Designing a minibinder for a bacterial Knr4/Smi1-like domain-containing protein

Target sequence: MWKSYIQSVTKGYHFKEPAHLADIQRIQKELRVDLPQDLRTLFNETNGVFDEFNCPLIWSVDQIVKDNLFFRNSEDYKDIYMPFDHLLFFSDSGAGDLFGYPILNGQIQRDDIFVWDHESDSRTWVASSLQDFIEGWANDRISI

Starting binder sequence: MLFELLDEIYEFVKDDSEQKEKYEKIKELLNKEDISNEDYKLIMYLLFEILDASNDQELADVGFAFMRELAKQYAEYLKEKKKKEGQ

Backbone model:
Amino acid sequence: MWKSYIQSVTKGYHFKEPAHLADIQRIQKELRVDLPQDLRTLFNETNGVFDEFNCPLIWSVDQIVKDNLFFRNSEDYKDIYMPFDHLLFFSDSGAGDLFGYPILNGQIQRDDIFVWDHESDSRTWVASSLQDFIEGWANDRISI
Amino acid sequence: MLFELLDEIYEFVKDDSEQKEKYEKIKELLNKEDISNEDYKLIMYLLFEILDASNDQELADVGFAFMRELAKQYAEYLKEKKKKEGQ
């Protein structure tokens, strides 16, 4: 279970109530992609994962919807960054970099996680799964 | 192993002129003497475009293996570049 796992590898993180089904369905409706299984099971346990300062390790469903739409549709970003159509963002570094799942052919077919580096606009592989991502964060392999 | 993966990608795109053009651009950028951040981001993006246009699971497997290997080698390249510039 995600809560037990996260508590076993990290300290000081807290959880929220499970995400409402209607909120999870907004991802499919608004972002036109099904959640990867790992995120779906996590959201059935908690609507995001937050540090002691209430900063998210894993975004809430509402933040996923809002921020992915923002990056995909921002007129200010069209001339600066390559399109964000290939990524579903669900986490951030706290310094502007975003972590996400690759979207290919309208689907998330793999568990791999990439980082978008806001300074260079690069899209780079960082983890093989959500579990690997959380472990990498806990042991500073994936640093801010 | 990076160039072996690139050769495998070619076999999936060689008969599609639009995707082949993206492949040739990736190859061109990888052969530059000095690969900039702009070059690296374009390589990754074009590869995403190639994979997105395909409905082929085998191509997706090869493409992600290529992306992982390229990220590793580019990080090593940048490390060596900083070492030379810091002398």
């Amino acid at each position: 279970m995600w809560k037990s796992y996260i508590q076993s590898v990290t300290k000081g993180y807290h959880f929220k109530e499970p995400a409402h089904l209607a909120d999870i369905q907004r991802i499919q409706k608004e972002l036109r992609v099904d959640l990867p299984q790992d995120l779906r099971t996590l959201f059935n346990e908690t609507n995001g994962v937050f540090d002691e300062f209430n900063c998210p390790l894993i975004w809430s469903v509402d933040q996923i919807v809002k921020d992915n739409l923002f990056f995909r549709n921002s007129e200010d970003y069209k001339d600066i960054y390559m399109p964000f159509d290939h990524l579903l963002f669900f986490s951030d570094s706290g310094a502007g970099d975003l972590f996400g799942y690759p979207i290919l052919n309208g689907q998330i077919q793999r568990d791999d996680i990439f980082v978008w580096d806001h300074e260079s606009d690069s899209r780079t592989w960082v983890a093989s799964s959500l579990q690997d991502f959380i472990e990498g964060w806990a042991n500073d392999r994936i640093s801010i | 192993m990076l160039f072996e993966l690139l050769d495998e990608i070619y076999e999936f795109v060689k008969d599609d002129s639009e995707q082949k053009e993206k492949y040739e651009k990736i190859k061109e950028l990888l052969n530059k003497e000095d690969i900039s951040n702009e070059d690296y981001k374009l390589i990754m993006y074009l590869l995403f475009e190639i994979l997105d246009a395909s409905n082929d699971q085998e191509l997706a497997d090869v493409g992600f293996a290529f992306m992982r290997e390229l990220a590793k080698q580019y990080a090593e390249y940048l490390k060596e570049k900083k070492k030379k510039e810091g002398q």

All structures and binding changes described here are computed predictions, not laboratory measurements.

1. Q: What does L51R+F64L, in binder helices 3 and 4, do to the starting design?
A: Predicted affinity falls sharply, and the start remains the parent sequence. L51 lies against target L104, while F64 nestles among target P102, L104, R110, D112 and F114. The variant cannot be placed reliably. Adding a charge and removing a ring probably both suit this largely hydrophobic patch poorly.

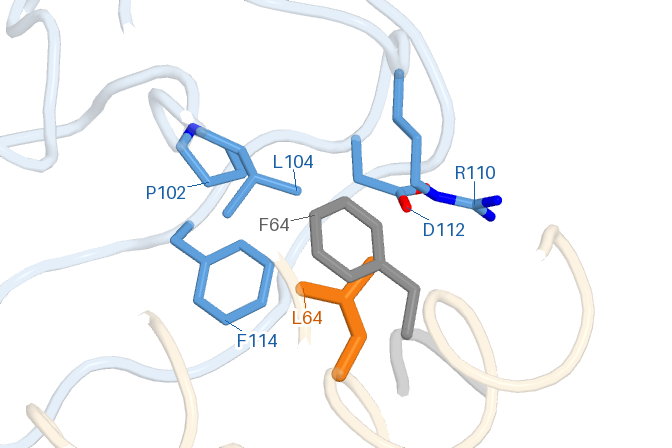
F64L beside target P102, L104, R110, D112 and F114, with the old side chain gray, the new one orange and target residues blue. Throughout, dashed lines are the polar contacts of just the one model drawn; the text goes by what most predictions agree on, which may be fewer bonds.

2. Q: How does Y74K, in helix 4, fare?
A: Predicted binding is stronger, and the substitution is kept. Y74 has no stable partner, whereas K74 just reaches target S122 and T124, whose hydroxyls may suit a flexible amine. Binder M44, F48 and A71 gain contacts as Y40 and L42 lose theirs, so the benefit may be partly indirect.

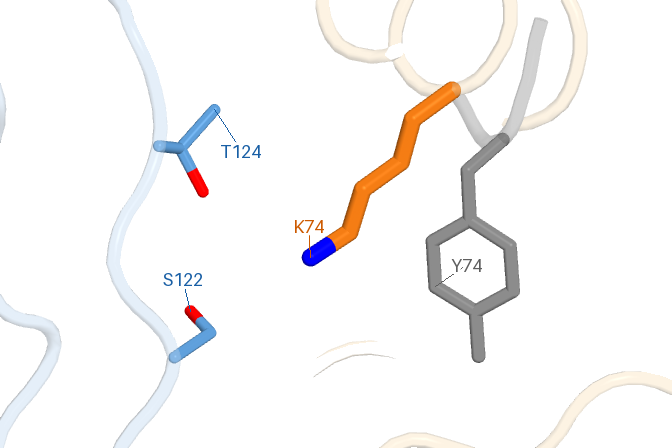
Y74K with target S122 and T124.

3. Q: What follows from F48Q, in helix 3?
A: Predicted binding is much weaker, so F48 stays. Its ring rests against target H86, P102 and F114, and with glutamine no dependable binding arrangement emerges. A polar amide apparently cannot replace the broad nonpolar face that fits among these rings.

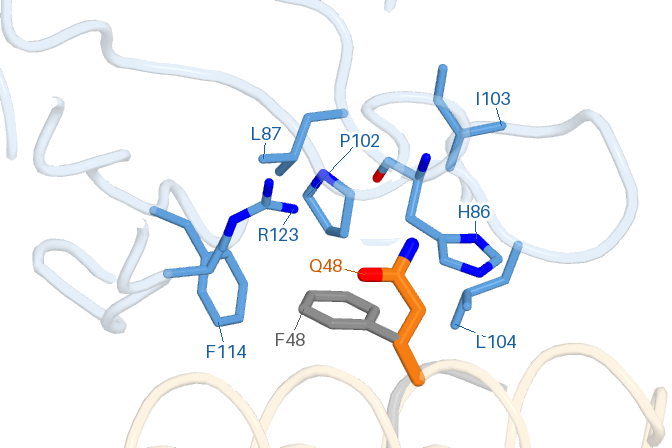
F48Q laid onto the parent pose, near target H86, P102, L104 and F114.

4. Q: How does K41H+A60Q+F64E compare with the parent sequence?
A: Predicted affinity falls steeply, and the variant is discarded. In the parent, K41 forms a salt bridge with target D121, A60 grazes target R110, and F64 covers the hydrophobic patch. The new complex is too uncertain to read. A lost bridge and a buried carboxylate are both plausible causes.

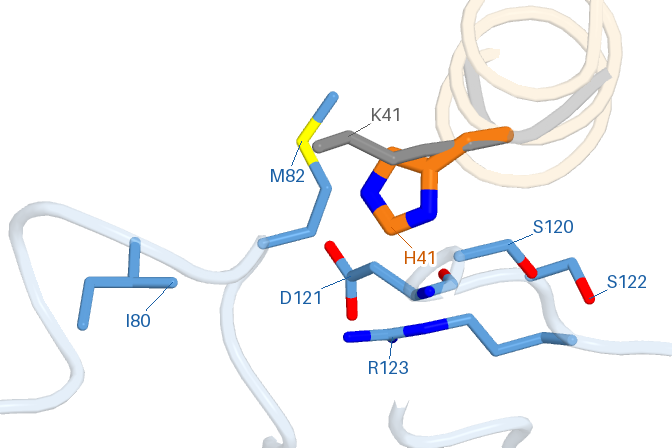
K41H laid onto the parent pose, near target M82, D121 and S122.

5. Q: What is the effect of N55D+K74Y+K84R, in the loop after helix 3 and in helix 4?
A: Predicted binding is weaker, and the parent sequence stands. N55 sits against target N105, which D55 only brushes. Y74 gives up the light touch on target S122 and T124, and position 84 has no lasting contact either way. Undoing the substitution from variant 2 probably explains at least part of the decline.

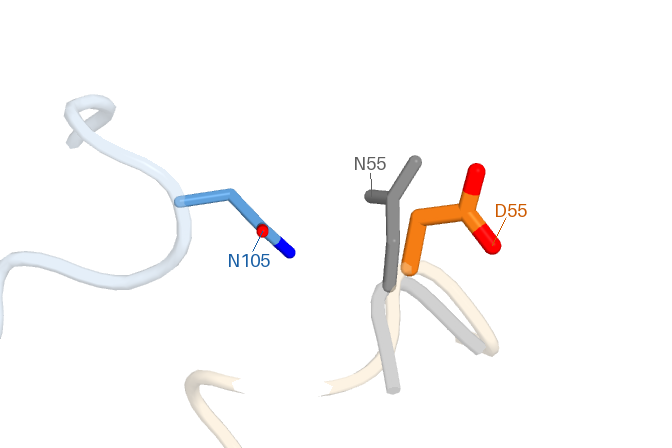
N55D with target N105.

6. Q: What happens with E49L+D61I, in helices 3 and 4?
A: There is a large fall in predicted affinity, and neither is kept. L49 loses the hydrogen bond from E49 to target H86, and I61 merely skims target R110, where D61 makes a salt bridge. Binder D52 also leaves target H86. Hydrocarbon side chains cannot supply these polar links, though which matters more is unresolved.

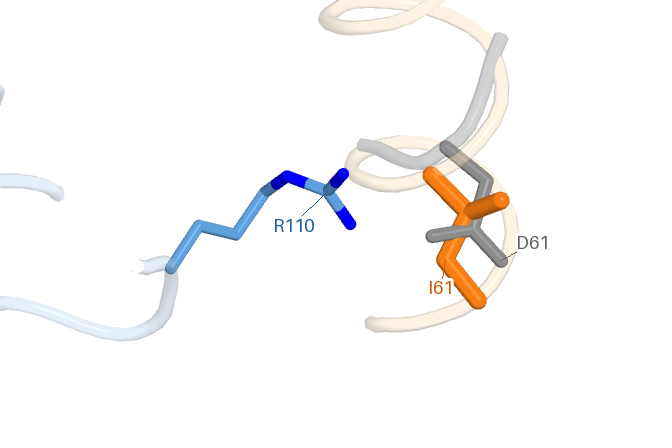
D61I with target R110.

7. Q: What does Y45W+A60E, in the same helices, do?
A: Predicted affinity rises, and both join the parent sequence. W45 keeps the tyrosine's contacts with target M82 and P83 and also reaches target H86. E60 leans on target L104, whereas A60 only grazes target R110. The larger side chains may cover more surface, but their contributions cannot be separated.

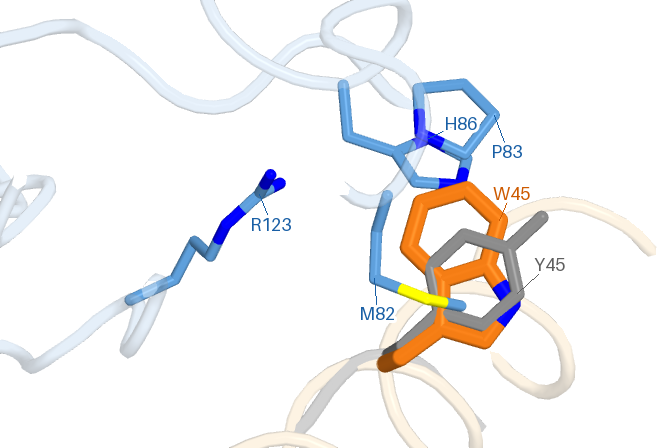
Y45W with target M82, P83, H86 and R123.

8. Q: How does N37E+M67Q+R68E fare?
A: Predicted binding is far weaker, and the variant is dropped. In the parent, N37 meets target S120, M67 meets target F114, and R68 lies on target W125 while pairing with target D112. The variant has no trustworthy placement. E68 might repel that aspartate, and Q67 offers less nonpolar surface.

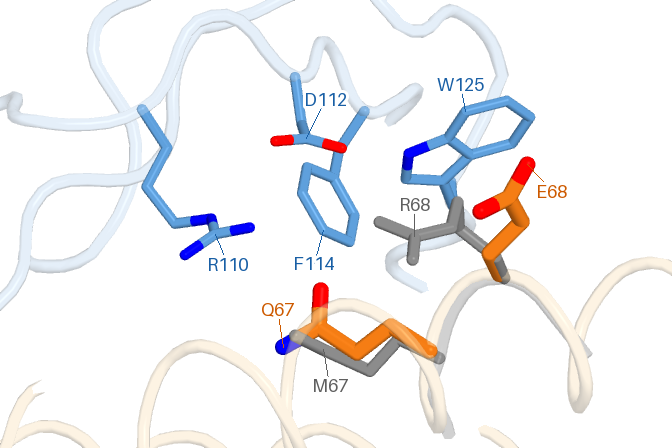
M67Q+R68E laid onto the parent pose, near target R110, D112, F114 and W125.

9. Q: What comes of F48Y+D52F+N55F, in helix 3 and the following loop?
A: Predicted affinity falls a long way, leaving the parent sequence unchanged. F48 contacts target H86 and F114, D52 hydrogen-bonds to the backbone of target N105, and N55 brushes that same residue. The variant's position is uncertain. Phenylalanine cannot make the aspartate's bond, and the added bulk may crowd the site.

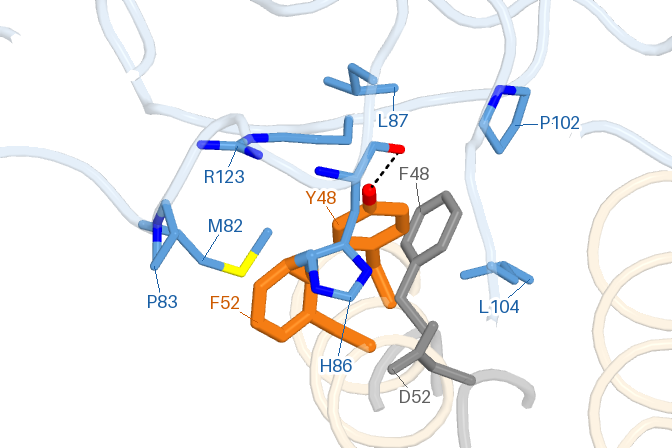
F48Y+D52F with target H86, L87, P102 and L104.

10. Q: What is the result of M44Q+F48N+M67W?
A: Much weaker predicted binding rules this variant out. All three original side chains touch target F114, and M44 also touches target R123. No convincing complex forms with the replacements. Losing the F48 ring may be enough, as in variant 3, so little can be concluded about Q44 or W67.

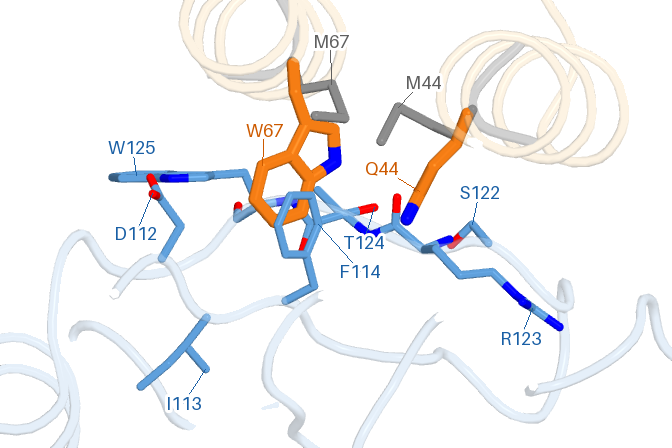
M44Q+M67W laid onto the parent pose, near target F114, R123 and W125.

11. Q: How does D52P+D61K+F64M compare with the parent sequence?
A: Predicted affinity falls heavily, and none is retained. In the parent, D52 bonds to target N105, D61 pairs with target R110, and F64 fills the neighboring patch. The variant's contacts cannot be assigned. Proline may distort helix 3, lysine may repel the arginine, and methionine lacks a flat ring.

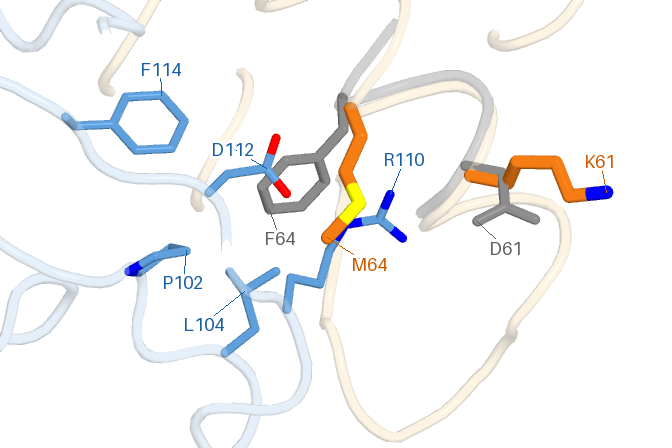
D61K+F64M laid onto the parent pose, near target P102, L104, R110, D112 and F114.

12. Q: What does L29M+E58D, in helices 2 and 4, do?
A: Predicted affinity is about the same, and the parent sequence stays. Neither position engages the target consistently, before or after. Both substitutions also preserve the side chain's character, which fits a neutral result.

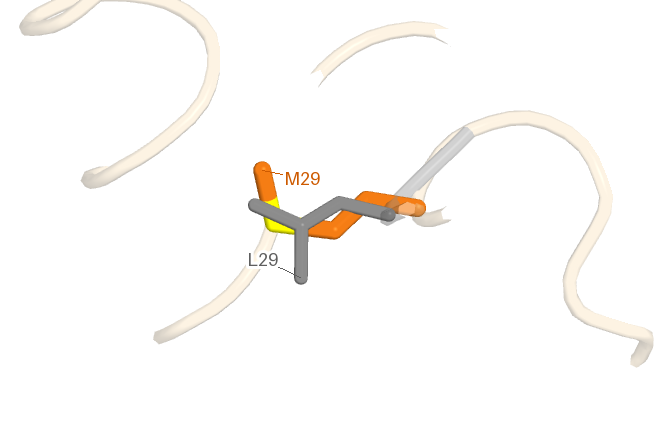
L29M, with no target residue close enough to draw.

13. Q: What follows from N37Q+L46N+L47M, all in helix 3?
A: Predicted binding is stronger, and all three are carried forward. Q37 touches target S120 just as N37 does, while positions 46 and 47 remain without stable partners, so these contacts do not explain the gain. Elsewhere, binder N55 gains a hydrogen bond to target N105 and binder E60 a salt bridge to target R110, perhaps through a small shift in seating.

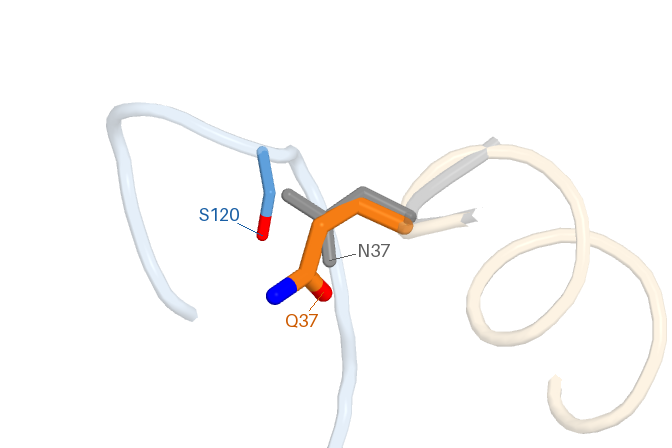
N37Q with target S120.

14. Q: How does M44E+W45Y+E60Y fare?
A: Predicted binding is essentially unchanged, and the variant is not adopted. E44 trades contact with target F114 for hydrogen bonds to target T124 and the R123 backbone. Y45 keeps the tryptophan's partners. Y60 loses the salt bridge but lies along target L104, Q109 and R110, hydrogen-bonding to Q109. Gains and losses may cancel.

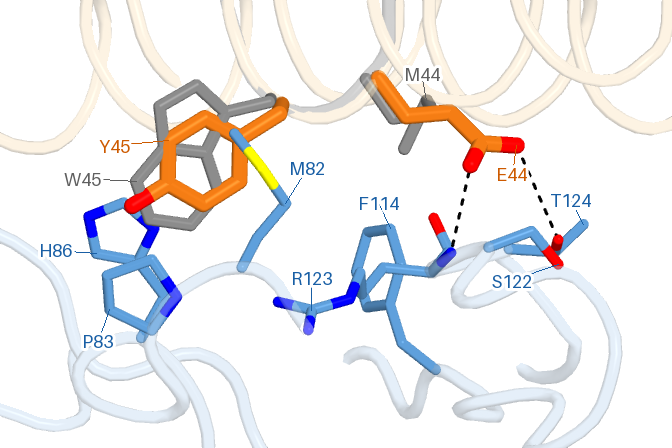
M44E+W45Y with target M82, P83, H86, F114, R123 and T124.

15. Q: What is the effect of D52A, near the end of helix 3?
A: Predicted affinity falls sharply, so D52 stays. Aspartate rests on target H86 and hydrogen-bonds to the target N105 backbone, whereas alanine scarcely reaches target L104 and N105. The links from binder E49 to target H86 and binder E60 to target R110 also vanish, suggesting that D52 steadies the wider interface.

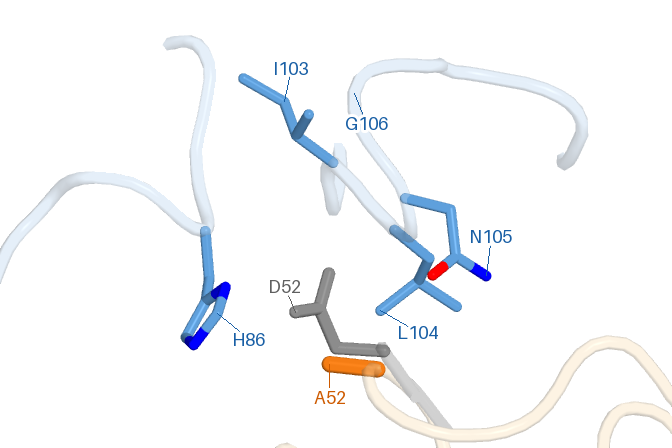
D52A with target H86, L104 and N105.

16. Q: What happens with W45L+E60V+M67K?
A: Predicted binding is much weaker, and the variant is set aside. W45 spans target M82, P83 and H86, E60 pairs with target R110, and M67 meets target F114. The variant finds no reliable fit. Since position 60 accepts varied residues, the lost ring at 45 and the new charge at 67 seem likelier causes.

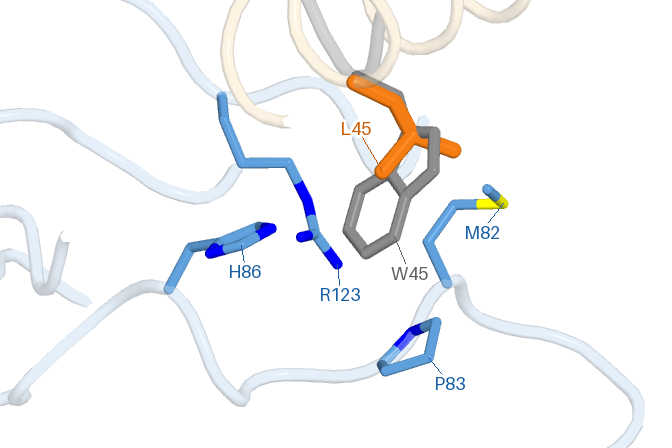
W45L laid onto the parent pose, near target M82, P83, H86 and R123.

17. Q: What does K41Y, in helix 3, do?
A: Predicted affinity falls greatly, and K41 is retained. Tyrosine still touches target M82 and D121 and adds target S122, but cannot form the salt bridge to D121. Binder M44 also loses its contacts, and binder E49 its hydrogen bond. Charge seems to matter more here than extra surface.

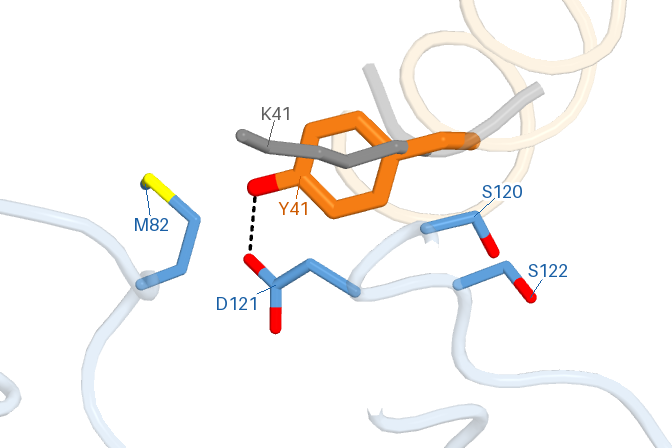
K41Y with target M82, S120, D121 and S122.

The best design carries N37Q+Y45W+L46N+L47M+A60E+Y74K, and its predicted binding is far stronger than that of the start.

Final binder sequence: MLFELLDEIYEFVKDDSEQKEKYEKIKELLNKEDISQEDYKLIMWNMFEILDASNDQELEDVGFAFMRELAKQKAEYLKEKKKKEGQ

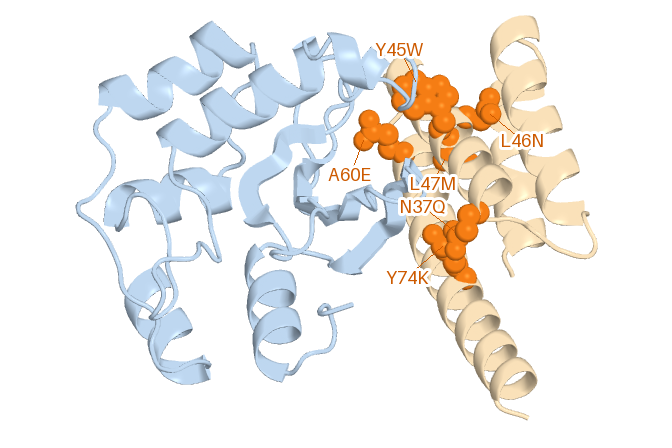
The final complex, with the target pale blue, the binder pale orange and side chains that differ from the start as orange spheres.

The predictions favor a nonpolar center on binder helices 3 and 4. F48, F64, M44 and M67 gather around target F114, L51 covers target L104, and tryptophan or tyrosine at 45 lies over target M82, P83 and H86. Of these, only F48 is tested alone.

Around that center, they favor matched polar partners, most clearly binder K41 for target D121, binder D52 for the target N105 backbone, and binder K74 for target S122 and T124. Combined substitutions also support binder E49, D61 and R68, which face target H86, R110 and D112, respectively. Binder positions 44 and 60 appear more adaptable.

For stronger predicted binding, avoid polar replacements for F48 and the loss of K41 or D52. With less certainty, also avoid removing the rings at 45 and 64, making 67 polar, or reversing the charges at 61 and 68.